The starting design, an 84-residue minibinder, lay with its second and third helices against Adventurous gliding motility protein O from Cystobacterineae.

Target sequence, possibly one domain of the protein: MSARLVIVLSAALLASACEVTTQLGQECLLIKQDPDRPGESTAILEREILAGQDFISFGVTDCEDLVCVRDANFAKDPNPEAQAKGYCSQDCVEGSGKSGCEVTDTGVAESIRNGITCRSLLLDQASLERLRQEDPVAYRRTFGENNSPYFCAVTLTP

Starting design: GYYRRRLRSLEGMHEYLYRRFRRRRRRRFRFPRRQIRRLFRVIERLIDRLEETEDGEEREEIEEEIEEEIAYAERILGQLARKA

Predicted structure:
């Protein structure tokens, strides 16, 4: 194999790795299981966002990893009937920090790109119980006994 | 058996939908192929566990878990089908 061919093939492989864009940080819409139609999803509205905690939706098909997260400090939409927004996320390894949550899409808002890190989510007992009832697969896989799972989410600042 | 046929049906739907979405690739959307394949591996491992389990109460627990995982997969694939 000639040196020129090897260099071209190597550059192509590196370019492909560098050009891979994930959906991490891209805007998504929060959903919950429809209480009237099991197996269907419905919107979570801005008026349903609880102060002082993070939110997570599973099964969000607009996100490559099926996860949409909203941190406790995420800017609220003034319209209480708007569907609540978040950003596409993924599970991550405890302690990986920002490197576990690298945002590669330059279209992602700077506040998300700069603030996102691998951390546990701030969820109260009512939210965990709702998730257990509405999405037992995601709950069991993520929050089962003695688990404190980590997701990519913007750092909480006072 | 029954659960393996259910799983093969889900795998077929997944492949069908992936091919349709590949033809209509969008810049900011990525089909969740990896996570769906991960879900199928979870279901397959549960089926393997069920086949190795003799205790009736334990078998019922595994079957319930399989049904929940399949329902979740059906929900995801159904949502993707509506997007296609």
């Amino acid at each position: 194999m000639s040196a020129r061919l090897v260099i071209v093939l190597s550059a192509a492989l590196l370019a492909s790795a560098c050009e891979v864009t994930t959906q991490l940080g891209q805007e998504c819409l929060l959903i919950k299981q429809d209480p009237d139609r099991p197996g269907e999803s419905t919107a979570i509205l801005e008026r349903e966002i609880l102060a002082g905690q993070d939110f997570i939706s599973f099964g969000v098909t607009d996100c490559e990893d099926l996860v949409c997260v909203r941190d406790a400090n995420f800017a609220k939409d003034p319209n209480p009937e708007a569907q609540a927004k978040g950003y596409c996320s993924q599970d991550c390894v405890e302690g990986s920090g920002k490197s576990g949550c690298e945002v590669t899409d330059t279209g992602v808002a700077e506040s998300i790109r700069n603030g996102i890190t691998c951390r546990s989510l701030l969820l109260d007992q009512a939210s965990l119980e709702r998730l257990r009832q509405e999405d037992p697969v995601a709950y069991r896989r993520t929050f089962g006994e003695n688990n404190s799972p980590y997701f990519c989410a913007v750092t909480l600042t006072p | 058996g029954y659960y393996r046929r259910r799983l093969r049906s889900l795998e077929g739907m997944h492949e069908y939908l992936y091919r349709r979405f590949r033809r209509r690739r969008r810049r900011r959307f990525r089909f969740p192929r990896r996570q769906i394949r991960r879900l199928f591996r979870v279901i397959e491992r549960l089926i393997d566990r069920l086949e190795e389990t003799e205790d009736g109460e334990e078998r019922e627990e595994i079957e319930e878990e399989i049904e929940e995982e399949i329902a979740y997969a059906e929900r995801i694939l159904g949502q993707l089908a509506r997007k296609a």

Helix 2 faced an acidic target loop containing Asp62, Glu64 and Asp65. On helix 3, the binder's Glu65, Glu68 and Glu69 paired with target Arg140, while its Tyr72, Ile76, Gln79 and Leu80 covered the area around target Gly59 and Thr61.

All structures and binding outcomes here were predicted, not measured. Each candidate added mutations to the incumbent, the best binder up to that point, and was compared with it.

## Candidate 1

In F31N/P32Q/A71N/R75M, Pro32 had rested against target Glu64 and Leu66, and Arg75 had met target Gly39 and Asp135. Phe31 and Ala71 had no steady partners. The set was predicted to improve binding and became the incumbent.

In a shifted pose, Asn31 hydrogen-bonded to target Glu64, and Gln32 to the backbone of target Thr61 and Cys63. Asn71 reached target Pro38, and Met75 settled among target Ile31, Gln33, Glu40 and Ser41. Glutamine offers hydrogen-bond donors that proline lacks, and methionine is flexible and nonpolar. Both may have helped, though no mutation was isolated.

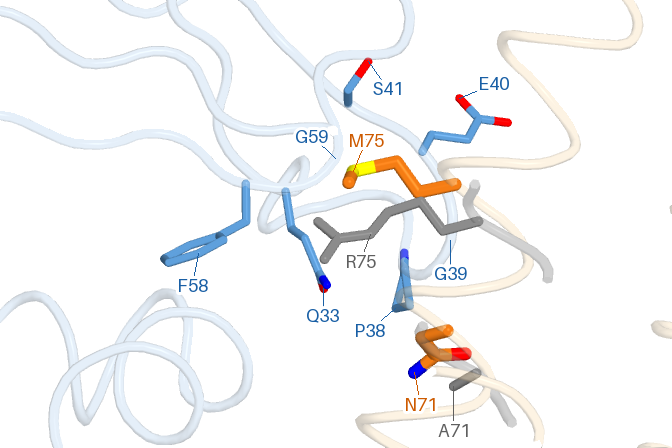
R75M and A71N near target Gln33, Pro38 and Gly39, with old side chains gray, new ones orange and target residues blue. In every panel, a dashed line is a polar contact in that particular model; a bond that most other predictions lack is treated as absent in the text.

## Candidate 2

N71F/L80Y replaced Asn71, beside target Pro38, and Leu80, against target Thr61. The pair was predicted to impair binding severely, and no reliable complex emerged. One or both aromatic rings may have been too bulky.

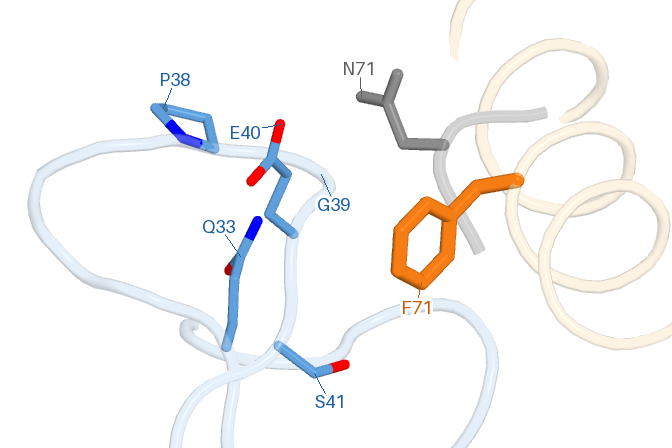
N71F beside target Pro38, Gly39 and Glu40.

## Candidate 3

R28K/E69Q/Y72L/L80A altered both helices. Arg28 had formed a salt bridge with target Asp62, as had Glu69 with target Arg140 and Arg141. Tyr72 had touched target Phe58, Gly59 and Val137, and Leu80 target Thr61. Predicted binding was greatly impaired, leaving the binder's placement uncertain. Losing the tyrosine's hydrogen bond to the target Gly59 backbone was one of several possible causes.

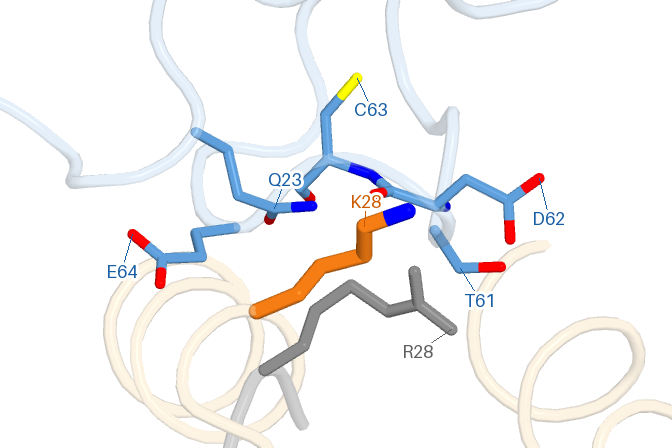
R28K laid onto the earlier design's pose, near target Gln23, Asp62 and Glu64.

## Candidate 4

M75T/I76H changed Met75, lodged by target Ile31 and Gln33, and Ile76, lying over target Gly59. The mutations were predicted to impair binding sharply, with no trustworthy pose. Threonine may have been too short, or histidine too large and polar.

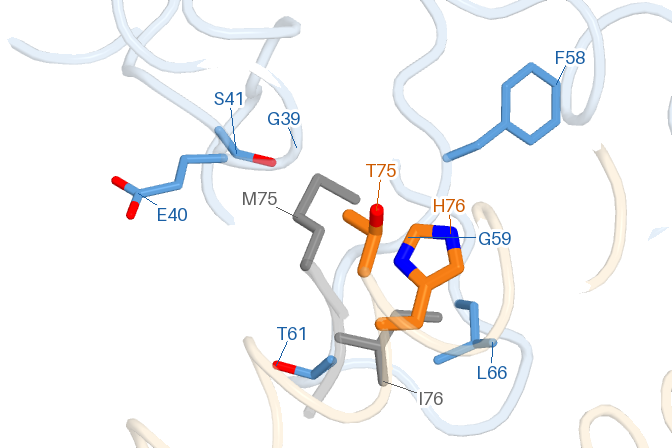
M75T and I76H near target Ser41, Gly59 and Thr61.

## Candidate 5

E69F/L80T removed the glutamate paired with target Arg140 and Arg141, and the leucine against target Thr61. A large impairment of binding was predicted, and the binder could not be placed reliably. Phenylalanine cannot form salt bridges and threonine offers less nonpolar surface, so either could have contributed.

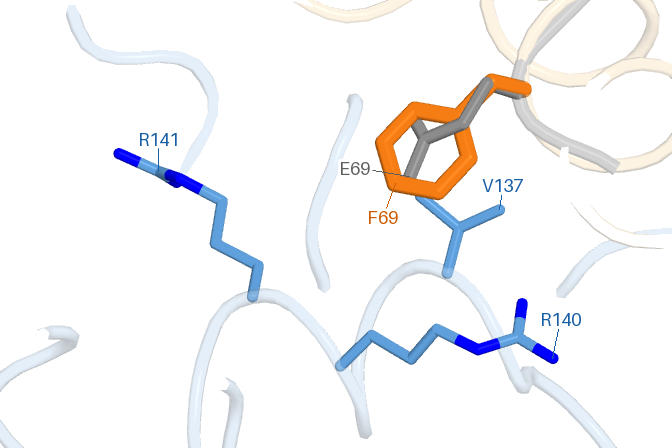
E69F beside target Val137, Arg140 and Arg141.

## Candidate 6

M75H/I76H put histidines where Met75 had met target Ile31 and Gln33 and Ile76 had met target Gly59. This was predicted to impair binding heavily, with no dependable pose. Rigid, polar rings may fit these sites poorly, although I76H, shared with candidate 4, could explain both results.

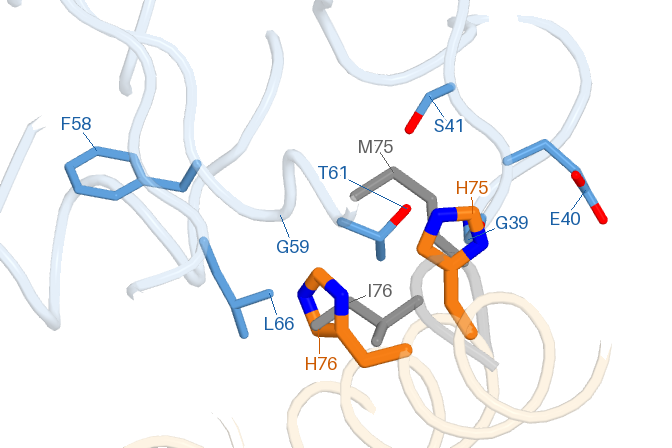
M75H and I76H near target Gly39, Ser41 and Gly59.

## Candidate 7

Before E68L/Q79T, Glu68 had touched target Pro136 and paired with target Arg140, while Gln79 had hydrogen-bonded to target Gly59 and Thr61. The pair was predicted to impair binding greatly. Leu68 and Thr79 still touched target Pro136 and Thr61 respectively, but the salt bridge and hydrogen bonds were gone, which probably accounted for the loss. Binder Met75 also left target Ile31.

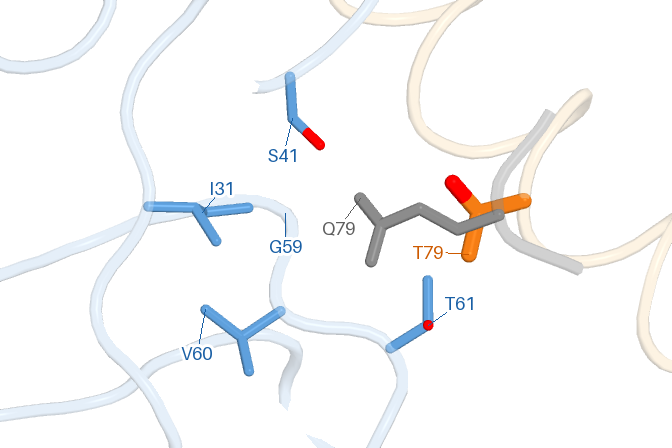
Q79T beside target Gly59, Val60 and Thr61.

## Candidate 8

In Q32R/R34K/L39R/M75K, Gln32 had bonded to the backbone of target Thr61 and Cys63, and Met75 had sat by target Ile31. Leu39 had only grazed target Arg141, and Arg34 had no lasting contact. Modelled binding was severely impaired, and the complex was unresolved. Added positive charges may have disrupted sites better served by neutral side chains.

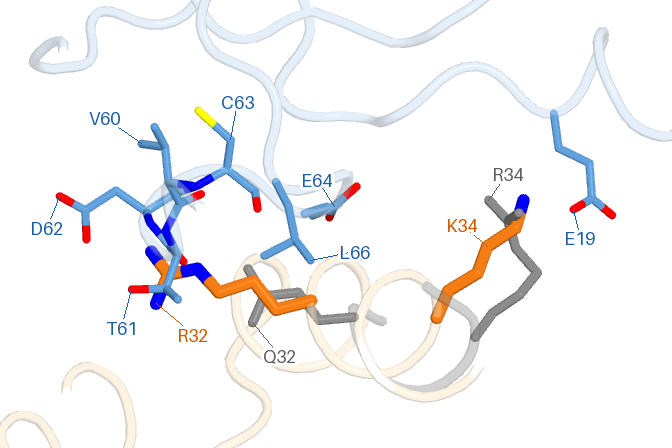
Q32R and R34K laid onto the earlier design's pose, near target Thr61, Cys63 and Glu64.

## Candidate 9

R38K/N71Y/Y72W/M75L changed the unengaged Arg38 along with Asn71, Tyr72 and Met75, which had touched target Pro38, Phe58 and Ile31 respectively, among others. The set was predicted to impair binding drastically, yielding no credible pose. Larger rings at adjacent positions may have crowded helix 3 off the surface.

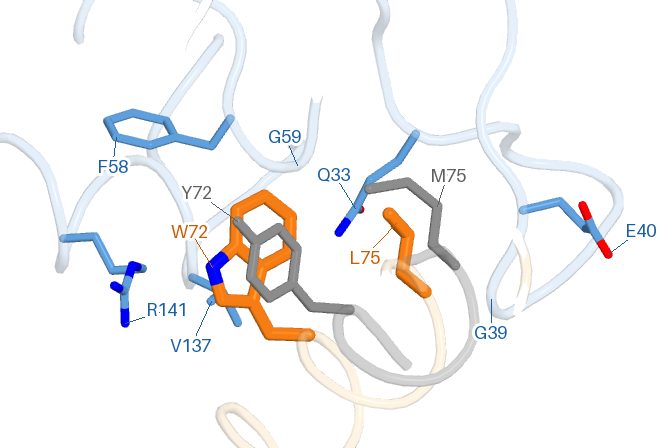
M75L and Y72W near target Gln33, Phe58, Gly59 and Val137.

## Candidate 10

E65R/G78N reversed the charge of Glu65, a partner of target Arg140, and added a side chain at Gly78, which had made no steady contact. The pair was predicted to improve binding and was carried forward.

Asn78 hydrogen-bonded to the target's Glu40 and Gly39 backbone, and binder Arg82 gained a salt bridge to that same glutamate. Arg65 lay against target Arg140 despite their like charges. The new bonds may have outweighed the repulsion, but neither mutation was tried alone.

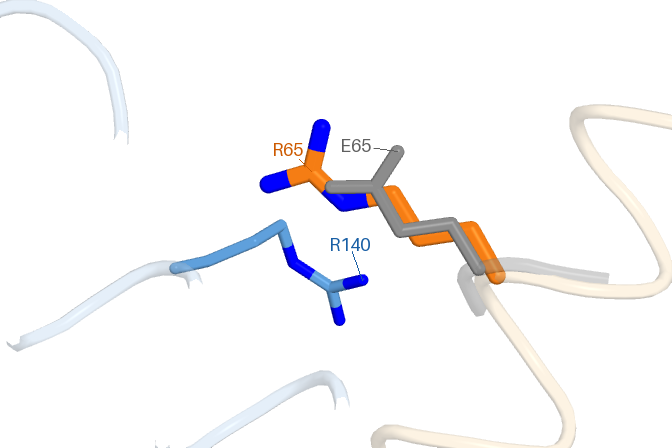
E65R beside target Arg140.

## Candidate 11

R65M/I76V replaced Arg65, next to target Arg140, and shortened Ile76, over target Gly59. Predicted binding was essentially unchanged, so the incumbent stayed. Met65 and Val76 kept those neighbours, while binder Gln79 lost its bond to the target Thr61 backbone. Both mutations may have been tolerated, or relief of the repulsion may have offset small losses.

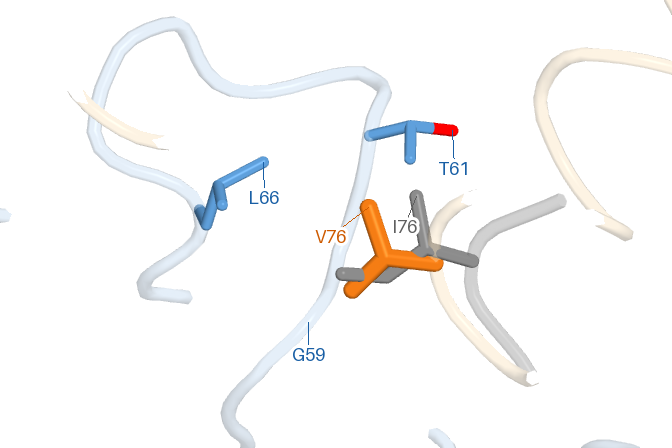
I76V near target Gly59, Thr61 and Leu66.

## Candidate 12

Q32V/E68R exchanged Gln32, bonded to the backbone of target Thr61 and Cys63, and Glu68, paired with target Arg140. Together they were predicted to impair binding severely. Val32 retained only target Leu66, and Arg68 merely brushed target Gln133. The lost hydrogen bonds and salt bridge were the likely causes.

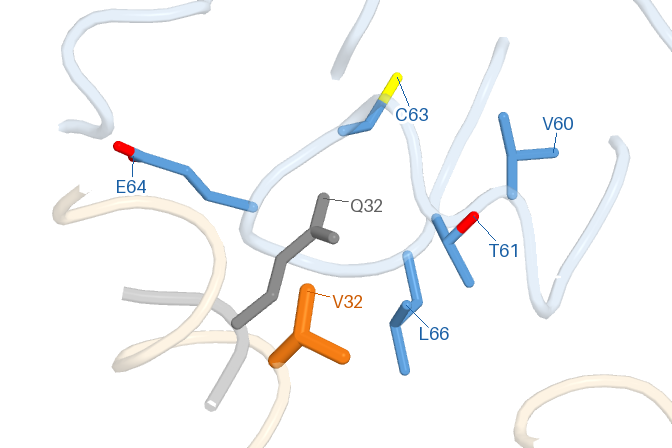
Q32V near target Thr61, Cys63 and Leu66.

## Candidate 13

In Q32Y/Q35M/R65D/Q79N, each glutamine had bonded to target backbone: Gln32 at Thr61 and Cys63, Gln35 at Glu64, and Gln79 at Gly59 and Thr61. Arg65 had adjoined target Arg140. The prediction was for greatly impaired binding.

Of those backbone bonds, only the one from position 32 to target Thr61 survived. Asp65 formed a salt bridge with target Arg140 and Asn79 bonded to target Ser41, but these gains apparently could not compensate.

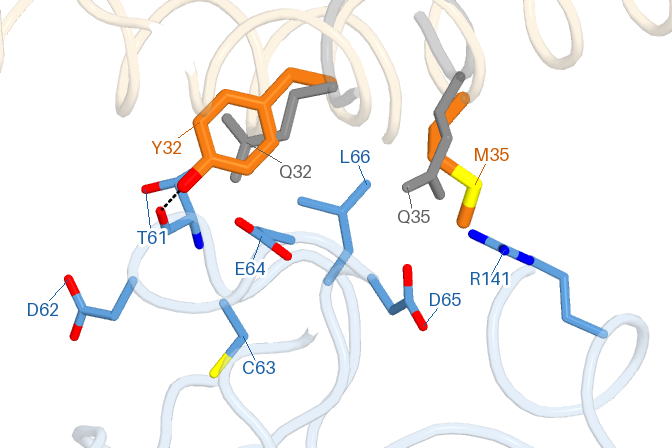
Q32Y and Q35M along the target loop from Thr61 to Leu66.

## Candidate 14

I76F/K83M enlarged Ile76, over target Gly59, and neutralized Lys83, a partner of target Asp62. The mutations were predicted to impair binding sharply, and no reliable arrangement was found. As with histidine, a ring may not fit at position 76, though the missing charge could also have mattered.

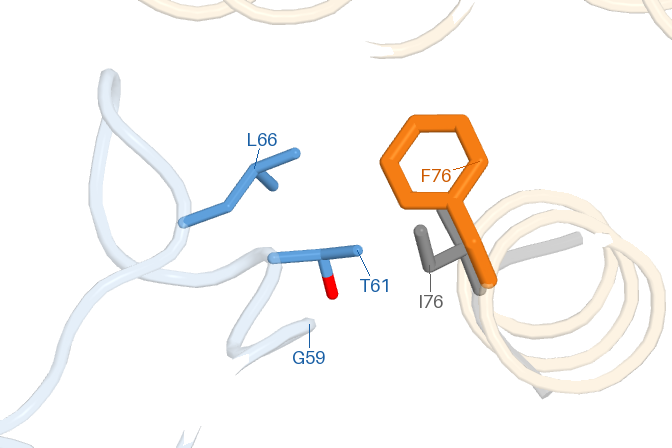
I76F near target Gly59, Thr61 and Leu66.

## Candidate 15

F29Y/Q35H changed Phe29, which had no steady partner, and Gln35, which had bonded to the target Glu64 backbone and touched target Asp65 and Leu66. Binding was predicted to improve, making this the incumbent. His35 stayed against the latter two residues and hydrogen-bonded to target Asp65, while Tyr29 remained unengaged. The new bond was a plausible cause, though its effect was not isolated.

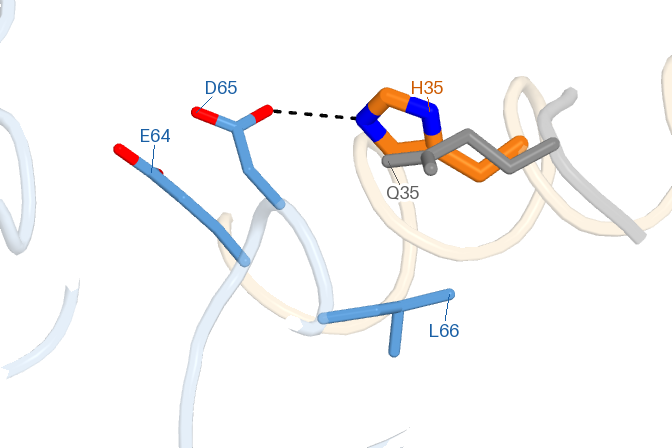
Q35H beside target Glu64, Asp65 and Leu66.

## Candidate 16

Before N31Y/H35K/N71Q/M75L, Asn31 and His35 had hydrogen-bonded to target Glu64 and Asp65 respectively. Asn71 had touched target Pro38, and Met75 had filled the site by target Ile31. The set was predicted to impair binding and was not kept.

Lys35 formed a salt bridge with target Asp65 but lost target Leu66, Tyr31 made no hydrogen bond, and Leu75 no longer reached target Ile31 or Glu40. Gln71 stayed by target Pro38. Several modest losses probably outweighed the new charge pairing.

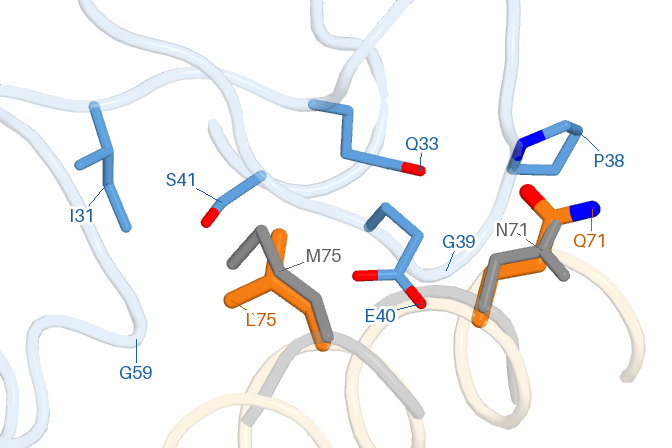
M75L and N71Q near target Ile31, Gln33 and Pro38.

## Candidate 17

Q32E/Y72K replaced Gln32, bonded to the backbone of target Thr61 and Cys63, and Tyr72, set among target Phe58, Gly59, Val137 and Arg141. The pair was predicted to impair binding severely, with no convincing pose. Glutamate lacks glutamine's donor group and would face an acidic loop, while lysine would bring positive charge near target Arg141. Either could have been responsible.

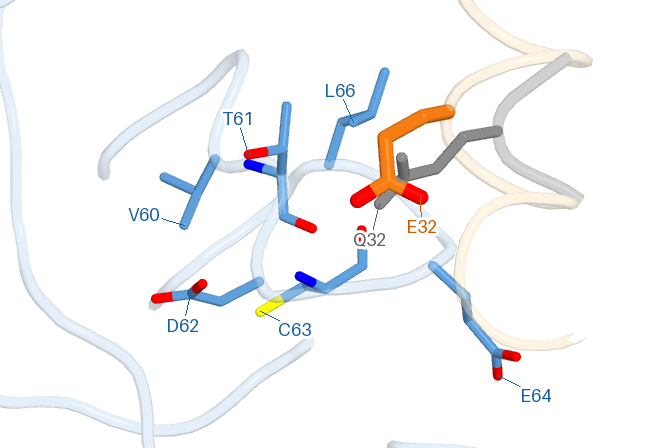
Q32E laid onto the earlier design's pose, near target Thr61, Asp62, Cys63 and Glu64.

## What the predictions favor

Candidate 15 was the best design, with predicted binding far better than the start. It carried F29Y/F31N/P32Q/Q35H/E65R/A71N/R75M/G78N.

Final design: GYYRRRLRSLEGMHEYLYRRFRRRRRRRYRNQRRHIRRLFRVIERLIDRLEETEDGEEREEIEERIEEEINYAEMILNQLARKA

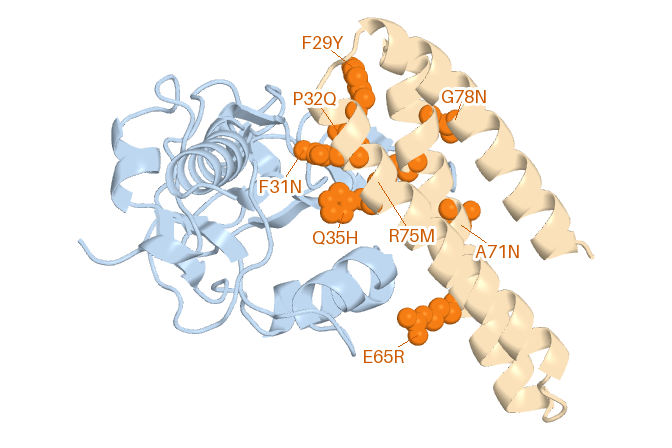
The final complex, with the target pale blue, the binder pale orange and side chains that differ from the start as orange spheres.

The final interface was confidently modelled, but mutations always came in groups, so preferences at single positions remain inferences. Along the target's acidic loop, the predictions favor hydrogen-bond donors: binder Asn31 for target Glu64, His35 for target Asp65, and Gln32 and Gln79 for the target backbone between Gly59 and Cys63.

In the middle of helix 3, they favor Tyr72 against target Phe58 and Gly59, a flexible Met75 reaching target Ile31, isoleucine or valine at position 76, and Leu80 by target Thr61. Small polar residues, Asn71 and Asn78, suit the target loop from Pro38 to Glu40. Charges flank this core, with binder Glu68 and Glu69 at the target's Arg140 and Arg141 patch, Arg82 at target Glu40, and Lys83 at target Asp62. Binder position 65 need not be acidic, and in the final model its arginine also paired with target Glu145.

The predictions argue against rings at binder positions 71 and 76, against replacing Tyr72 or the acids at 68 and 69, and against trading the backbone hydrogen bonds of Gln32 and Gln79 for nonpolar contact or extra charge.